# Tuning a nanobody against a Flavobacteriales protein

The target is deoxyuridine 5'-triphosphate nucleotidohydrolase from Flavobacteriales.

Target sequence, possibly a single domain: MRIINLKTYFILLAVITFTGCKVTRVLPNNTPIKNFKIKELQKAISTSRSNLKLFRSRLKVTYDDGKRAQELVVNLRMKENEAIWLSATMLIPIAKLLIKPNDIAFYEKFQKTSYQGKLEFINDFFGVEFNYKNLERLFLGRAIIDVNKHNWNRIKNPNFYVISPTNKTSLIQPILFYDPTTFMLKEQRLFLTKNRRFISIIYDDFQSIEEKLVPSKMIISFSDDLIRRKIIIEYTRPEIPGNLTFPFKIPQGYKKINLQ

Starting nanobody, numbered sequentially rather than by an antibody scheme: EVQLVESGGGLVQPGGSLTLSCAASGFTISDLLMAWYRQAPGKKRELVAYIFFDGSTDYMKSVKGRFTISRDNAKNSVYLQMNSLRAEDTAVYYCAAADYRIIRQYWGQGTLVTVSS

Modelled complex:
Amino acid sequence: MRIINLKTYFILLAVITFTGCKVTRVLPNNTPIKNFKIKELQKAISTSRSNLKLFRSRLKVTYDDGKRAQELVVNLRMKENEAIWLSATMLIPIAKLLIKPNDIAFYEKFQKTSYQGKLEFINDFFGVEFNYKNLERLFLGRAIIDVNKHNWNRIKNPNFYVISPTNKTSLIQPILFYDPTTFMLKEQRLFLTKNRRFISIIYDDFQSIEEKLVPSKMIISFSDDLIRRKIIIEYTRPEIPGNLTFPFKIPQGYKKINLQ
Amino acid sequence: EVQLVESGGGLVQPGGSLTLSCAASGFTISDLLMAWYRQAPGKKRELVAYIFFDGSTDYMKSVKGRFTISRDNAKNSVYLQMNSLRAEDTAVYYCAAADYRIIRQYWGQGTLVTVSS
Repeated sequence: MRIINLKTYFILLAVITFTGCKVTRVLPNNTPIKNFKIKELQKAISTSRSNLKLFRSRLKVTYDDGKRAQELVVNLRMKENEAIWLSATMLIPIAKLLIKPNDIAFYEKFQKTSYQGKLEFINDFFGVEFNYKNLERLFLGRAIIDVNKHNWNRIKNPNFYVISPTNKTSLIQPILFYDPTTFMLKEQRLFLTKNRRFISIIYDDFQSIEEKLVPSKMIISFSDDLIRRKIIIEYTRPEIPGNLTFPFKIPQGYKKINLQ
Repeated sequence: EVQLVESGGGLVQPGGSLTLSCAASGFTISDLLMAWYRQAPGKKRELVAYIFFDGSTDYMKSVKGRFTISRDNAKNSVYLQMNSLRAEDTAVYYCAAADYRIIRQYWGQGTLVTVSS
């Protein structure tokens, strides 16, 4: 009587303890670097990339200048090759930005100013020569230039597939770091030859929605003299909507600002 | 040394009225967006009303027509007049300010409003 119950009790206890300890799914990390040729690497990168026509997300944006961090909410809406729409919120919606392939418009509520004009405003104002496609790729966690339309050198690295363009004459010279497990872009380091600045863009992780990968967190770091500056962008509530609008109307009485 | 201090909360009967005040010290509100938020137990903080430096206002749907936000820049204060109070208006009410020039927000500690028989 006692012996039978004791053995049964130990088996039941072992089953209970074993079933109560859920093993977290181990994702493939530290995949060994394989000796891929550039064309094989380009194909792997292209195959891993999600095709997104419509995208929206709530962004938590943090600007950190090394002394303090400032936070605001930006709502992002995107349609491939058509529009990037941003609505910034600080207590209430305070500013809206609409970027199209050839033009840009924005307004803000505090000084009631507006702009409508060519995309070059962004480039002159921020000192960065991005086109529309660069911005679209940036927000989607992609290399700012088309990996399949360029020739690349491989740079030896134990942890990542690292590539840089063979052509050194472009105004933006990237070094691209690809994850050896997922083939997603982990980092792009951009040298801006016109003003000799470096920008690092790290995609800390990717998240899946409807089996498509979008960024979870983007960290933009600028090289600057004595001050390290970061923009941290966290993608919350990402969606692939069936339909999307880009409402934009400059309110009456807003003062137009001029480029010059 | 920068503060927003709410006052005027308390117990009030349904259908009653209450005036909340928010006094700013250590900074001037005349160029700022001012807002009232509220948070009921177990719920998220929600925007109630706001007023721009030019006097323009907006309200959440459930309080429009019952609540009035106003500012007195000479007294460095903002007010929320609450009329026709309901049980669902019971919450801690917070004063907030936004300075768009330096991308900064300020919050008060809150004042409790209880609407109960």

Every structure and binding effect described here is computed rather than measured.

## Step 1: L33I, F52P and Y100L

With L33I, F52P and Y100L in place, predicted binding is weaker than for the starting design, our current lead. The swaps move a side-chain branch in CDR1 and remove aromatic rings from CDR2 and CDR3, with proline also constraining the backbone. Neither design can be placed reliably on the target, so contacts cannot explain the decline.

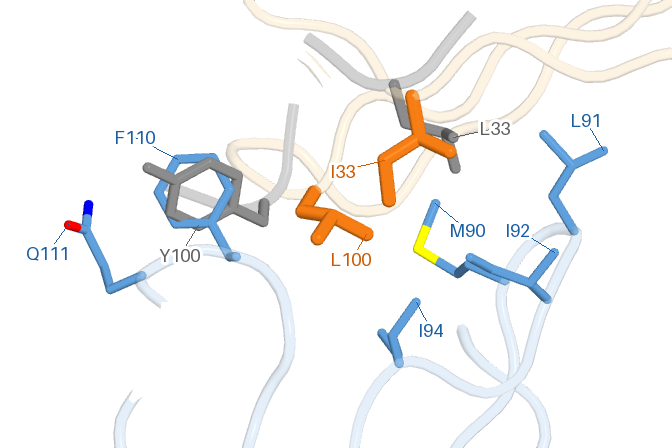
L33I and Y100L near target Met90, Leu91, Ile92 and Phe110, with old side chains in gray, new ones in orange and target residues in blue. In every panel, a dashed line is a polar contact in that particular model; some don't hold up in repeat predictions, and the text doesn't count them.

## Step 2: L33G and I102L

Once L33G and I102L are made, the modelled interaction is undermined. Glycine strips a hydrophobic side chain from CDR1, while leucine merely reshapes one in CDR3. The former is the more drastic change, but with no dependable model of either complex, we cannot assign blame. Both are dropped.

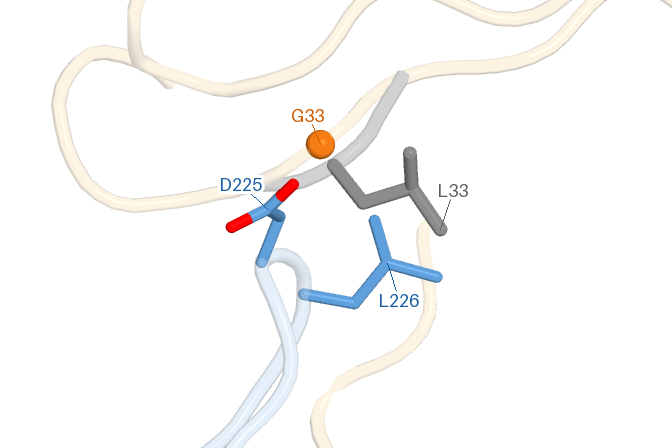
L33G near target Asp225 and Leu226, with the old binder superimposed on the new pose.

## Step 3: Y50I, I102Q and R104W

Predicted affinity for the Y50I, I102Q and R104W variant goes down. CDR2 loses an aromatic ring, while CDR3 trades a hydrophobic side chain for an amide and a positive charge for a bulky indole. The binder's placement remains uncertain, leaving the result unexplained and the lead unchanged.

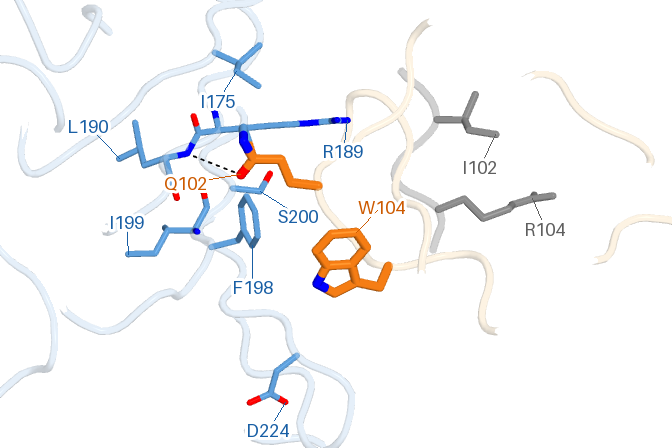
R104W and I102Q near target Arg189, Leu190 and Phe198, with the old binder overlaid on the new pose.

## Step 4: F53M and A97N

With F53M and A97N, the computed association seems to deteriorate. A flexible chain replaces a ring in CDR2, and a larger, polar residue replaces alanine near the base of CDR3. There are no trustworthy contacts to compare, and we keep the starting design.

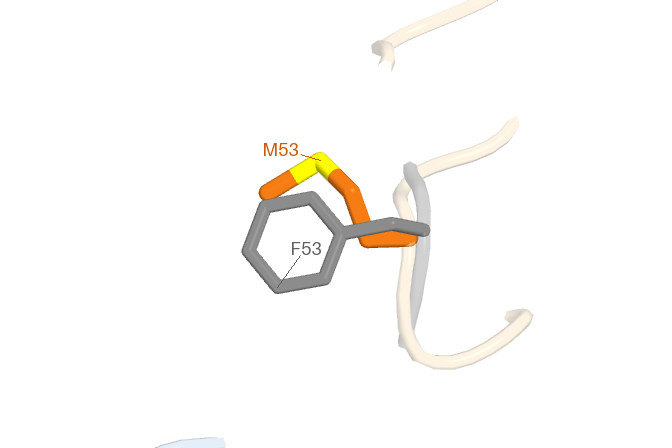
F53M, with the old binder superimposed on the new pose and no target residue close enough to draw.

## Step 5: D99V and Y100S

The D99V and Y100S variant looks, in prediction, like a worse binder than the current lead. CDR3 gives up a negative charge and an aromatic ring without settling into a credible binding position, so the cause is unclear. Neither swap is kept.

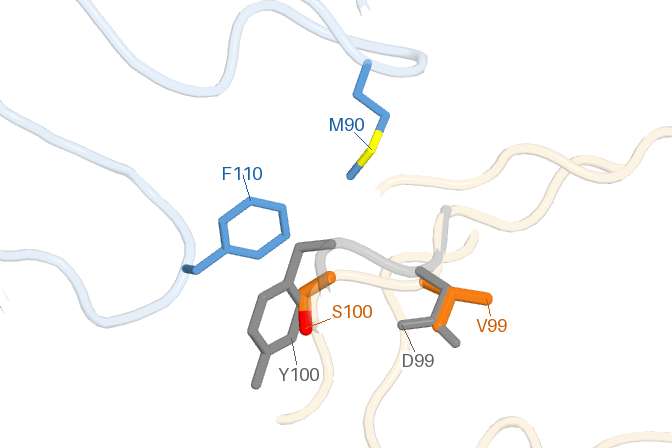
Y100S and D99V near target Met90 and Phe110, with the old binder overlaid on the new pose.

## Step 6: Y100G and Q105I

With Y100G and Q105I in place, predicted binding is stronger than for the current lead, and both swaps carry forward. The nanobody now adopts a defined position. In CDR3, Ile105 makes a backbone hydrogen bond to target Gln70 and rests against target Gln70, Met90 and Leu91. Binder Gly100 only grazes target Phe110.

Isoleucine plausibly suits the greasy methionine and leucine better than polar glutamine does, while glycine may give the loop room or flexibility. Because the swaps arrive together, neither earns sole credit.

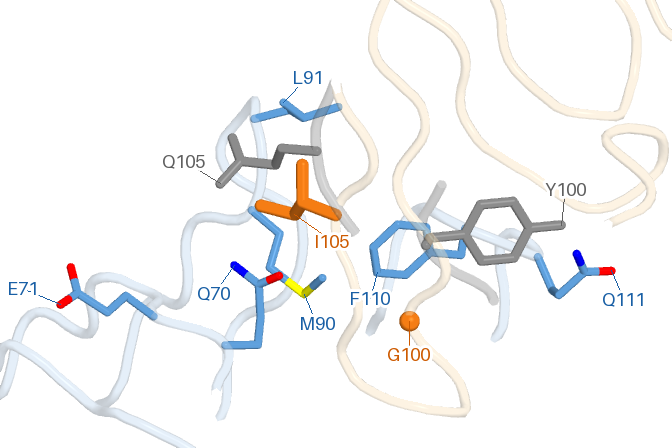
Q105I and Y100G with target Gln70, Met90, Leu91 and Phe110.

## Step 7: D31G, S56D and I103L

Once D31G, S56D and I103L are made, the predicted interaction stays about as it is in the current lead, which we retain. In CDR1, Gly31 keeps the backbone hydrogen bond that Asp31 makes to target Gln111. In CDR2, Asp56 turns serine's hydrogen bond with target Lys112 into a salt bridge.

In CDR3, however, Leu103 touches target Tyr63 alone, whereas Ile103 also reaches target Met90. Binder Phe52 loses target Ile92 as well. The new charge pairing and the lost packing may offset each other.

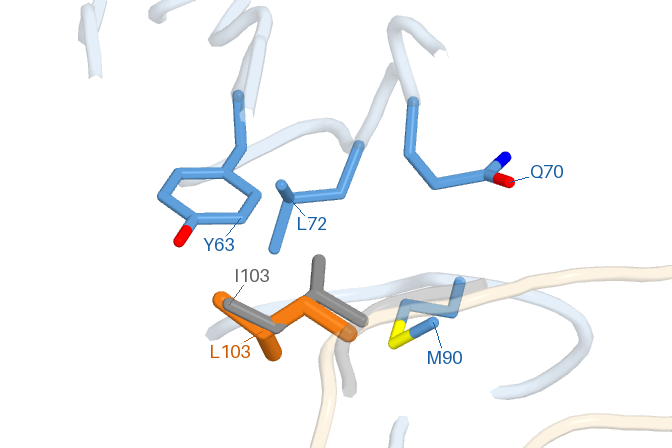
I103L with target Tyr63, Gln70, Leu72 and Met90.

## Step 8: S56D, I103L and R104Q

Predicted affinity for the S56D, I103L and R104Q variant goes up, making it the current lead. Binder Asp56 again pairs with target Lys112, and binder Phe52 again loses target Ile92. This time binder Leu103 keeps target Tyr63 and Met90 and adds Gln70.

In CDR3, Arg104 lies against target Arg68, bringing positive charges together. Its replacement, Gln104, keeps the contact and forms a hydrogen bond instead. Relief of repulsion is a reasonable explanation, although this variant also differs from step 7 in retaining binder Asp31.

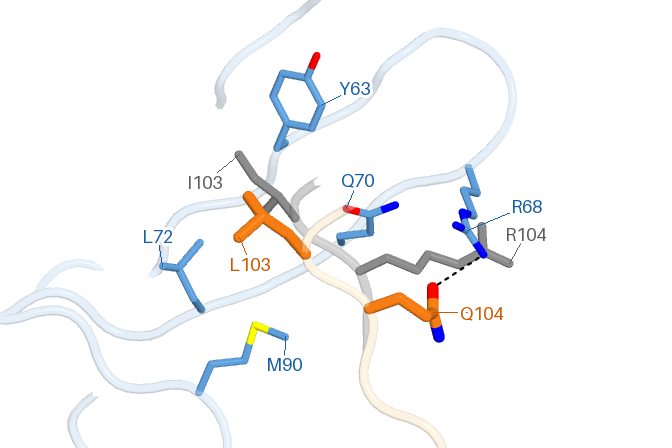
I103L and R104Q with target Tyr63, Arg68, Gln70 and Met90.

## Step 9: L33I, F52E and G100L

With L33I, F52E and G100L, the modelled association seems to deteriorate, so the lead stands. Locally, the swaps look attractive. Binder Ile33 meets target Ile92 just as leucine does. Binder Glu52 forms salt bridges with target Lys109 and Lys112, which Phe52 only leans against. Binder Leu100 reaches target Met90, Ile94 and Phe110, far beyond glycine's light touch.

Elsewhere, though, binder Asp31 and Phe53 lose their contacts with target Gln111, and framework Leu47 parts from target Ile92. The local gains may come at the expense of the overall fit, so always check beyond the swapped residues.

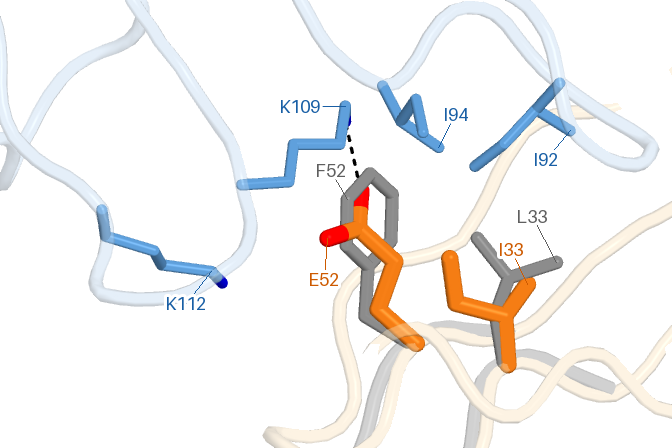
F52E and L33I near target Ile92, Lys109 and Lys112, with the old binder superimposed on the new pose.

## Step 10: S30R and Y50V

The S30R and Y50V variant looks like a better binder than the current lead in the predictions, and takes its place. Neither serine nor arginine at CDR1 position 30 holds a lasting contact with the target. In CDR2, Val50 only brushes target Ile92, which Tyr50 presses against, but binder Phe52 regains that residue.

The smaller side chain may let the nearby ring settle differently. Still, trading one hydrophobic contact for another does not clearly explain the gain.

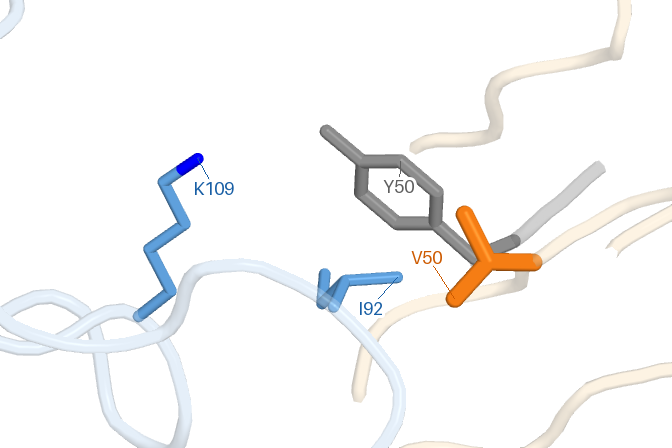
Y50V with target Ile92 and Lys109.

## Step 11: F52Y, L103H and I105W

With F52Y, L103H and I105W in place, predicted binding is far weaker than for the current lead, and the nanobody no longer docks convincingly. In the lead, Phe52 lies against target Ile92, Lys109 and Lys112, Leu103 against target Tyr63 and Gln70, and Ile105 against target Met90 and Leu91.

The swaps add a hydroxyl, a polar ring and considerable bulk at these respective sites. Any of them could spoil a close fit, and all are discarded.

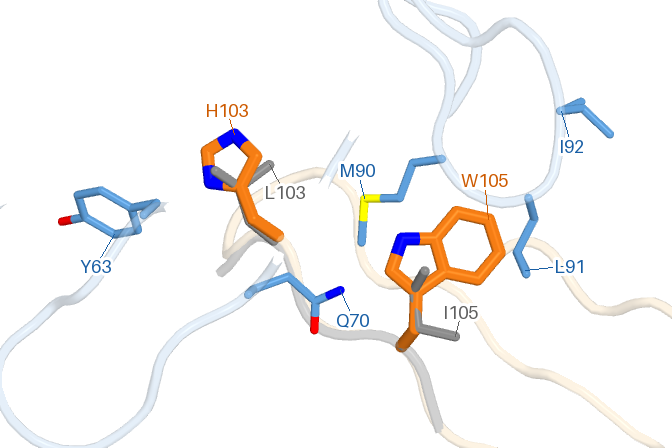
I105W and L103H near target Tyr63, Gln70, Met90 and Leu91, with the variant overlaid on the earlier design's pose.

## Step 12: A97D and L103M

Once A97D and L103M are made, the computed interaction is severely undermined, leaving no reliable placement. In the lead, which we keep, Ala97 sits just within reach of target Leu91. Aspartate would bring a charge beside that hydrophobic residue, probably at a cost in shedding water. Methionine might also disturb the packing of binder Leu103 against target Tyr63 and Gln70.

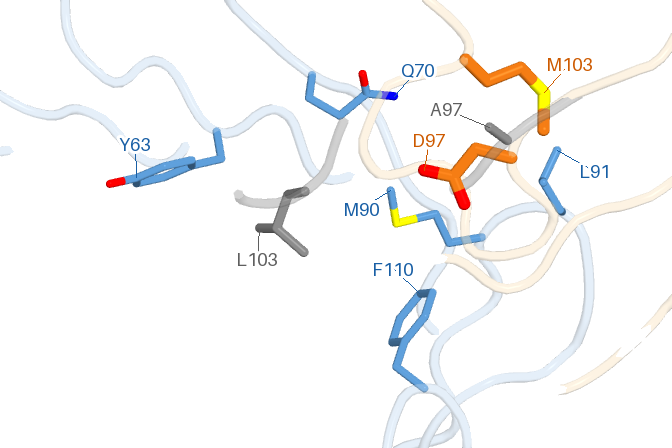
L103M and A97D near target Tyr63, Gln70 and Leu91, with the variant superimposed on the earlier design's pose.

## Step 13: Q104R and I105K

Predicted affinity for the Q104R and I105K variant goes down, and neither swap is kept. Binder Arg104 gives up glutamine's hydrogen bond to target Arg68 and restores the meeting of like charges.

Binder Lys105 preserves the backbone hydrogen bond to target Gln70 and the contacts with target Met90 and Leu91, even adding a hydrogen bond to the backbone of target Glu71. Renewed repulsion, a charge beside a greasy patch, or both may outweigh that addition.

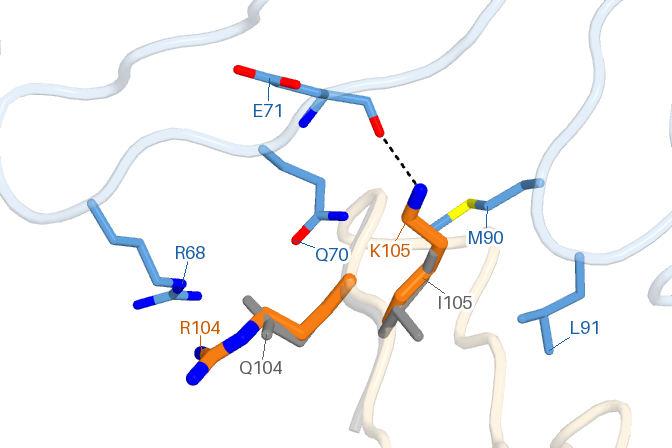
I105K and Q104R with target Arg68, Gln70, Glu71, Met90 and Leu91.

## Step 14: V50Y and F53G

With V50Y and F53G, the predicted association seems to improve, and this variant becomes the current lead. Restored binder Tyr50 lies against target Ile92, which valine hardly reaches. Binder Gly53 gives up phenylalanine's contacts with target Phe110, Gln111 and Lys112.

The interface shifts around them. Binder Phe52 gains target Phe110, binder Asp56 nestles against target Lys112, and binder Ala98 moves from target Phe110 to Met90. Meanwhile, binder Asp31 loses its hydrogen bond to target Gln111, and binder Leu103 leaves target Tyr63. Removing the ring may let CDR2 sit differently. Since step 10 succeeds with the opposite swap at position 50, the preference there may depend on its neighbors.

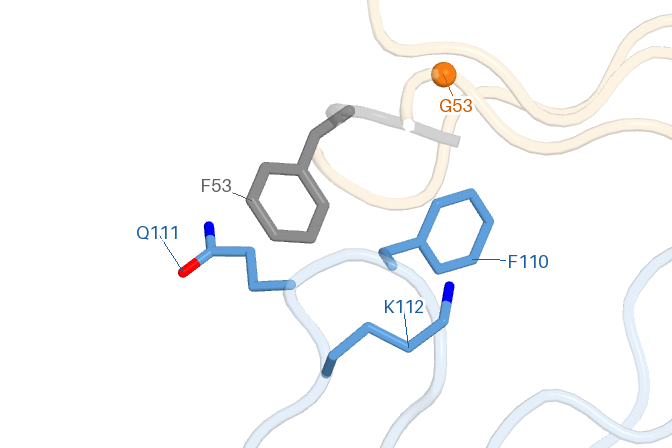
F53G with target Phe110, Gln111 and Lys112.

## Step 15: F52E, R101Y and Q104M

The F52E, R101Y and Q104M variant looks, as modelled, like a far worse binder than the current lead, and is set aside. Binder Glu52 forms salt bridges with target Lys109 and Lys112 but sacrifices the ring's packing against target Ile92, Lys109 and Phe110. Binder Leu47 also loses target Ile92, and binder Asp56 no longer sits snugly against target Lys112.

In CDR3, Tyr101 reaches target Gln111 where arginine has no stable partner, and Met104, like glutamine, only skims target Met90. As in step 9, new salt bridges apparently fail to repay lost packing, although F52E is never tested alone.

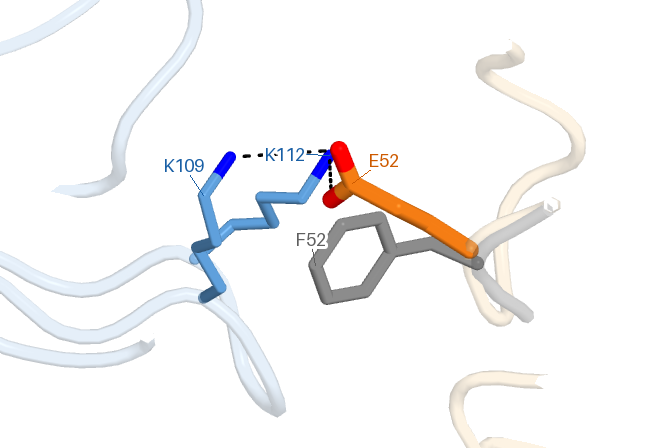
F52E near target Lys109 and Lys112, with the old binder overlaid on the new pose.

## Step 16: Y50V and D54N

With Y50V and D54N in place, predicted binding is far weaker than for the current lead, which stays. In CDR2, Asp54 lies against target Lys112 and forms a salt bridge with it, whereas neutral Asn54 makes only glancing contact. Binder Val50 again loosens the hold on target Ile92.

Binder Leu33, Phe52 and Ala98 lose target Leu91, Phe110 and Met90, respectively, while binder Ala98 and Leu103 regain target Phe110 and Tyr63. The missing charge is a plausible cause, but valine may also be less welcome alongside Gly53 in CDR2.

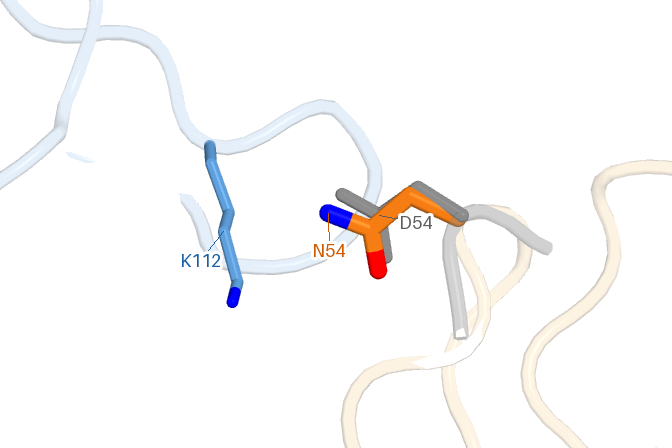
D54N near target Lys112, with the old binder superimposed on the new pose.

## What this target wants from a binder

The best design comes from step 14 and carries S30R, F53G, S56D, Y100G, I103L, R104Q and Q105I. It is predicted to bind far better than the starting nanobody, with moderate confidence in the modelled interface.

Final sequence: EVQLVESGGGLVQPGGSLTLSCAASGFTIRDLLMAWYRQAPGKKRELVAYIFGDGDTDYMKSVKGRFTISRDNAKNSVYLQMNSLRAEDTAVYYCAAADGRILQIYWGQGTLVTVSS

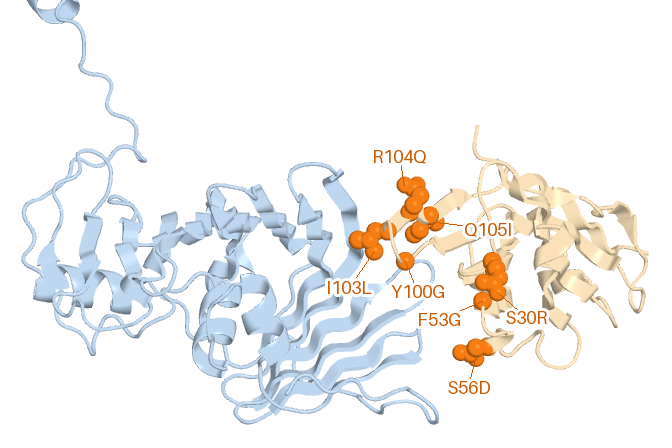
The final complex, with the target in pale blue, the binder in pale orange and side chains that differ from the start as orange spheres.

The predictions favor hydrophobic cover for the target's loop residues Met90, Leu91, Ile92 and Phe110. Binder Leu33, Ala96, Ala98, Ile105 and Trp107 gather around target Leu91, with Ala98 and Ile105 also meeting target Met90. Framework Tyr37 both touches target Leu91 and hydrogen bonds to its backbone. Binder Leu33, Leu47, Tyr50 and Phe52 cover target Ile92, and the Phe52 ring extends to target Lys109 and Phe110.

Around that patch, the predictions favor aspartates at binder positions 54 and 56 to pair with target Lys112, leucine at 103 against target Gln70, and neutral glutamine over arginine at 104, which can approach target Arg68. Glycines at binder positions 53 and 100 accompany gains, perhaps by making room.

The designs they disfavor put charge at binder positions 52, 97 or 105, add bulk at 100 or 105, or remove the charge at 54. Each of these swaps comes with others, so treat the individual rules as inferences. Overall, the predictions favor preserving the hydrophobic fit and adding salt bridges where they leave it largely intact.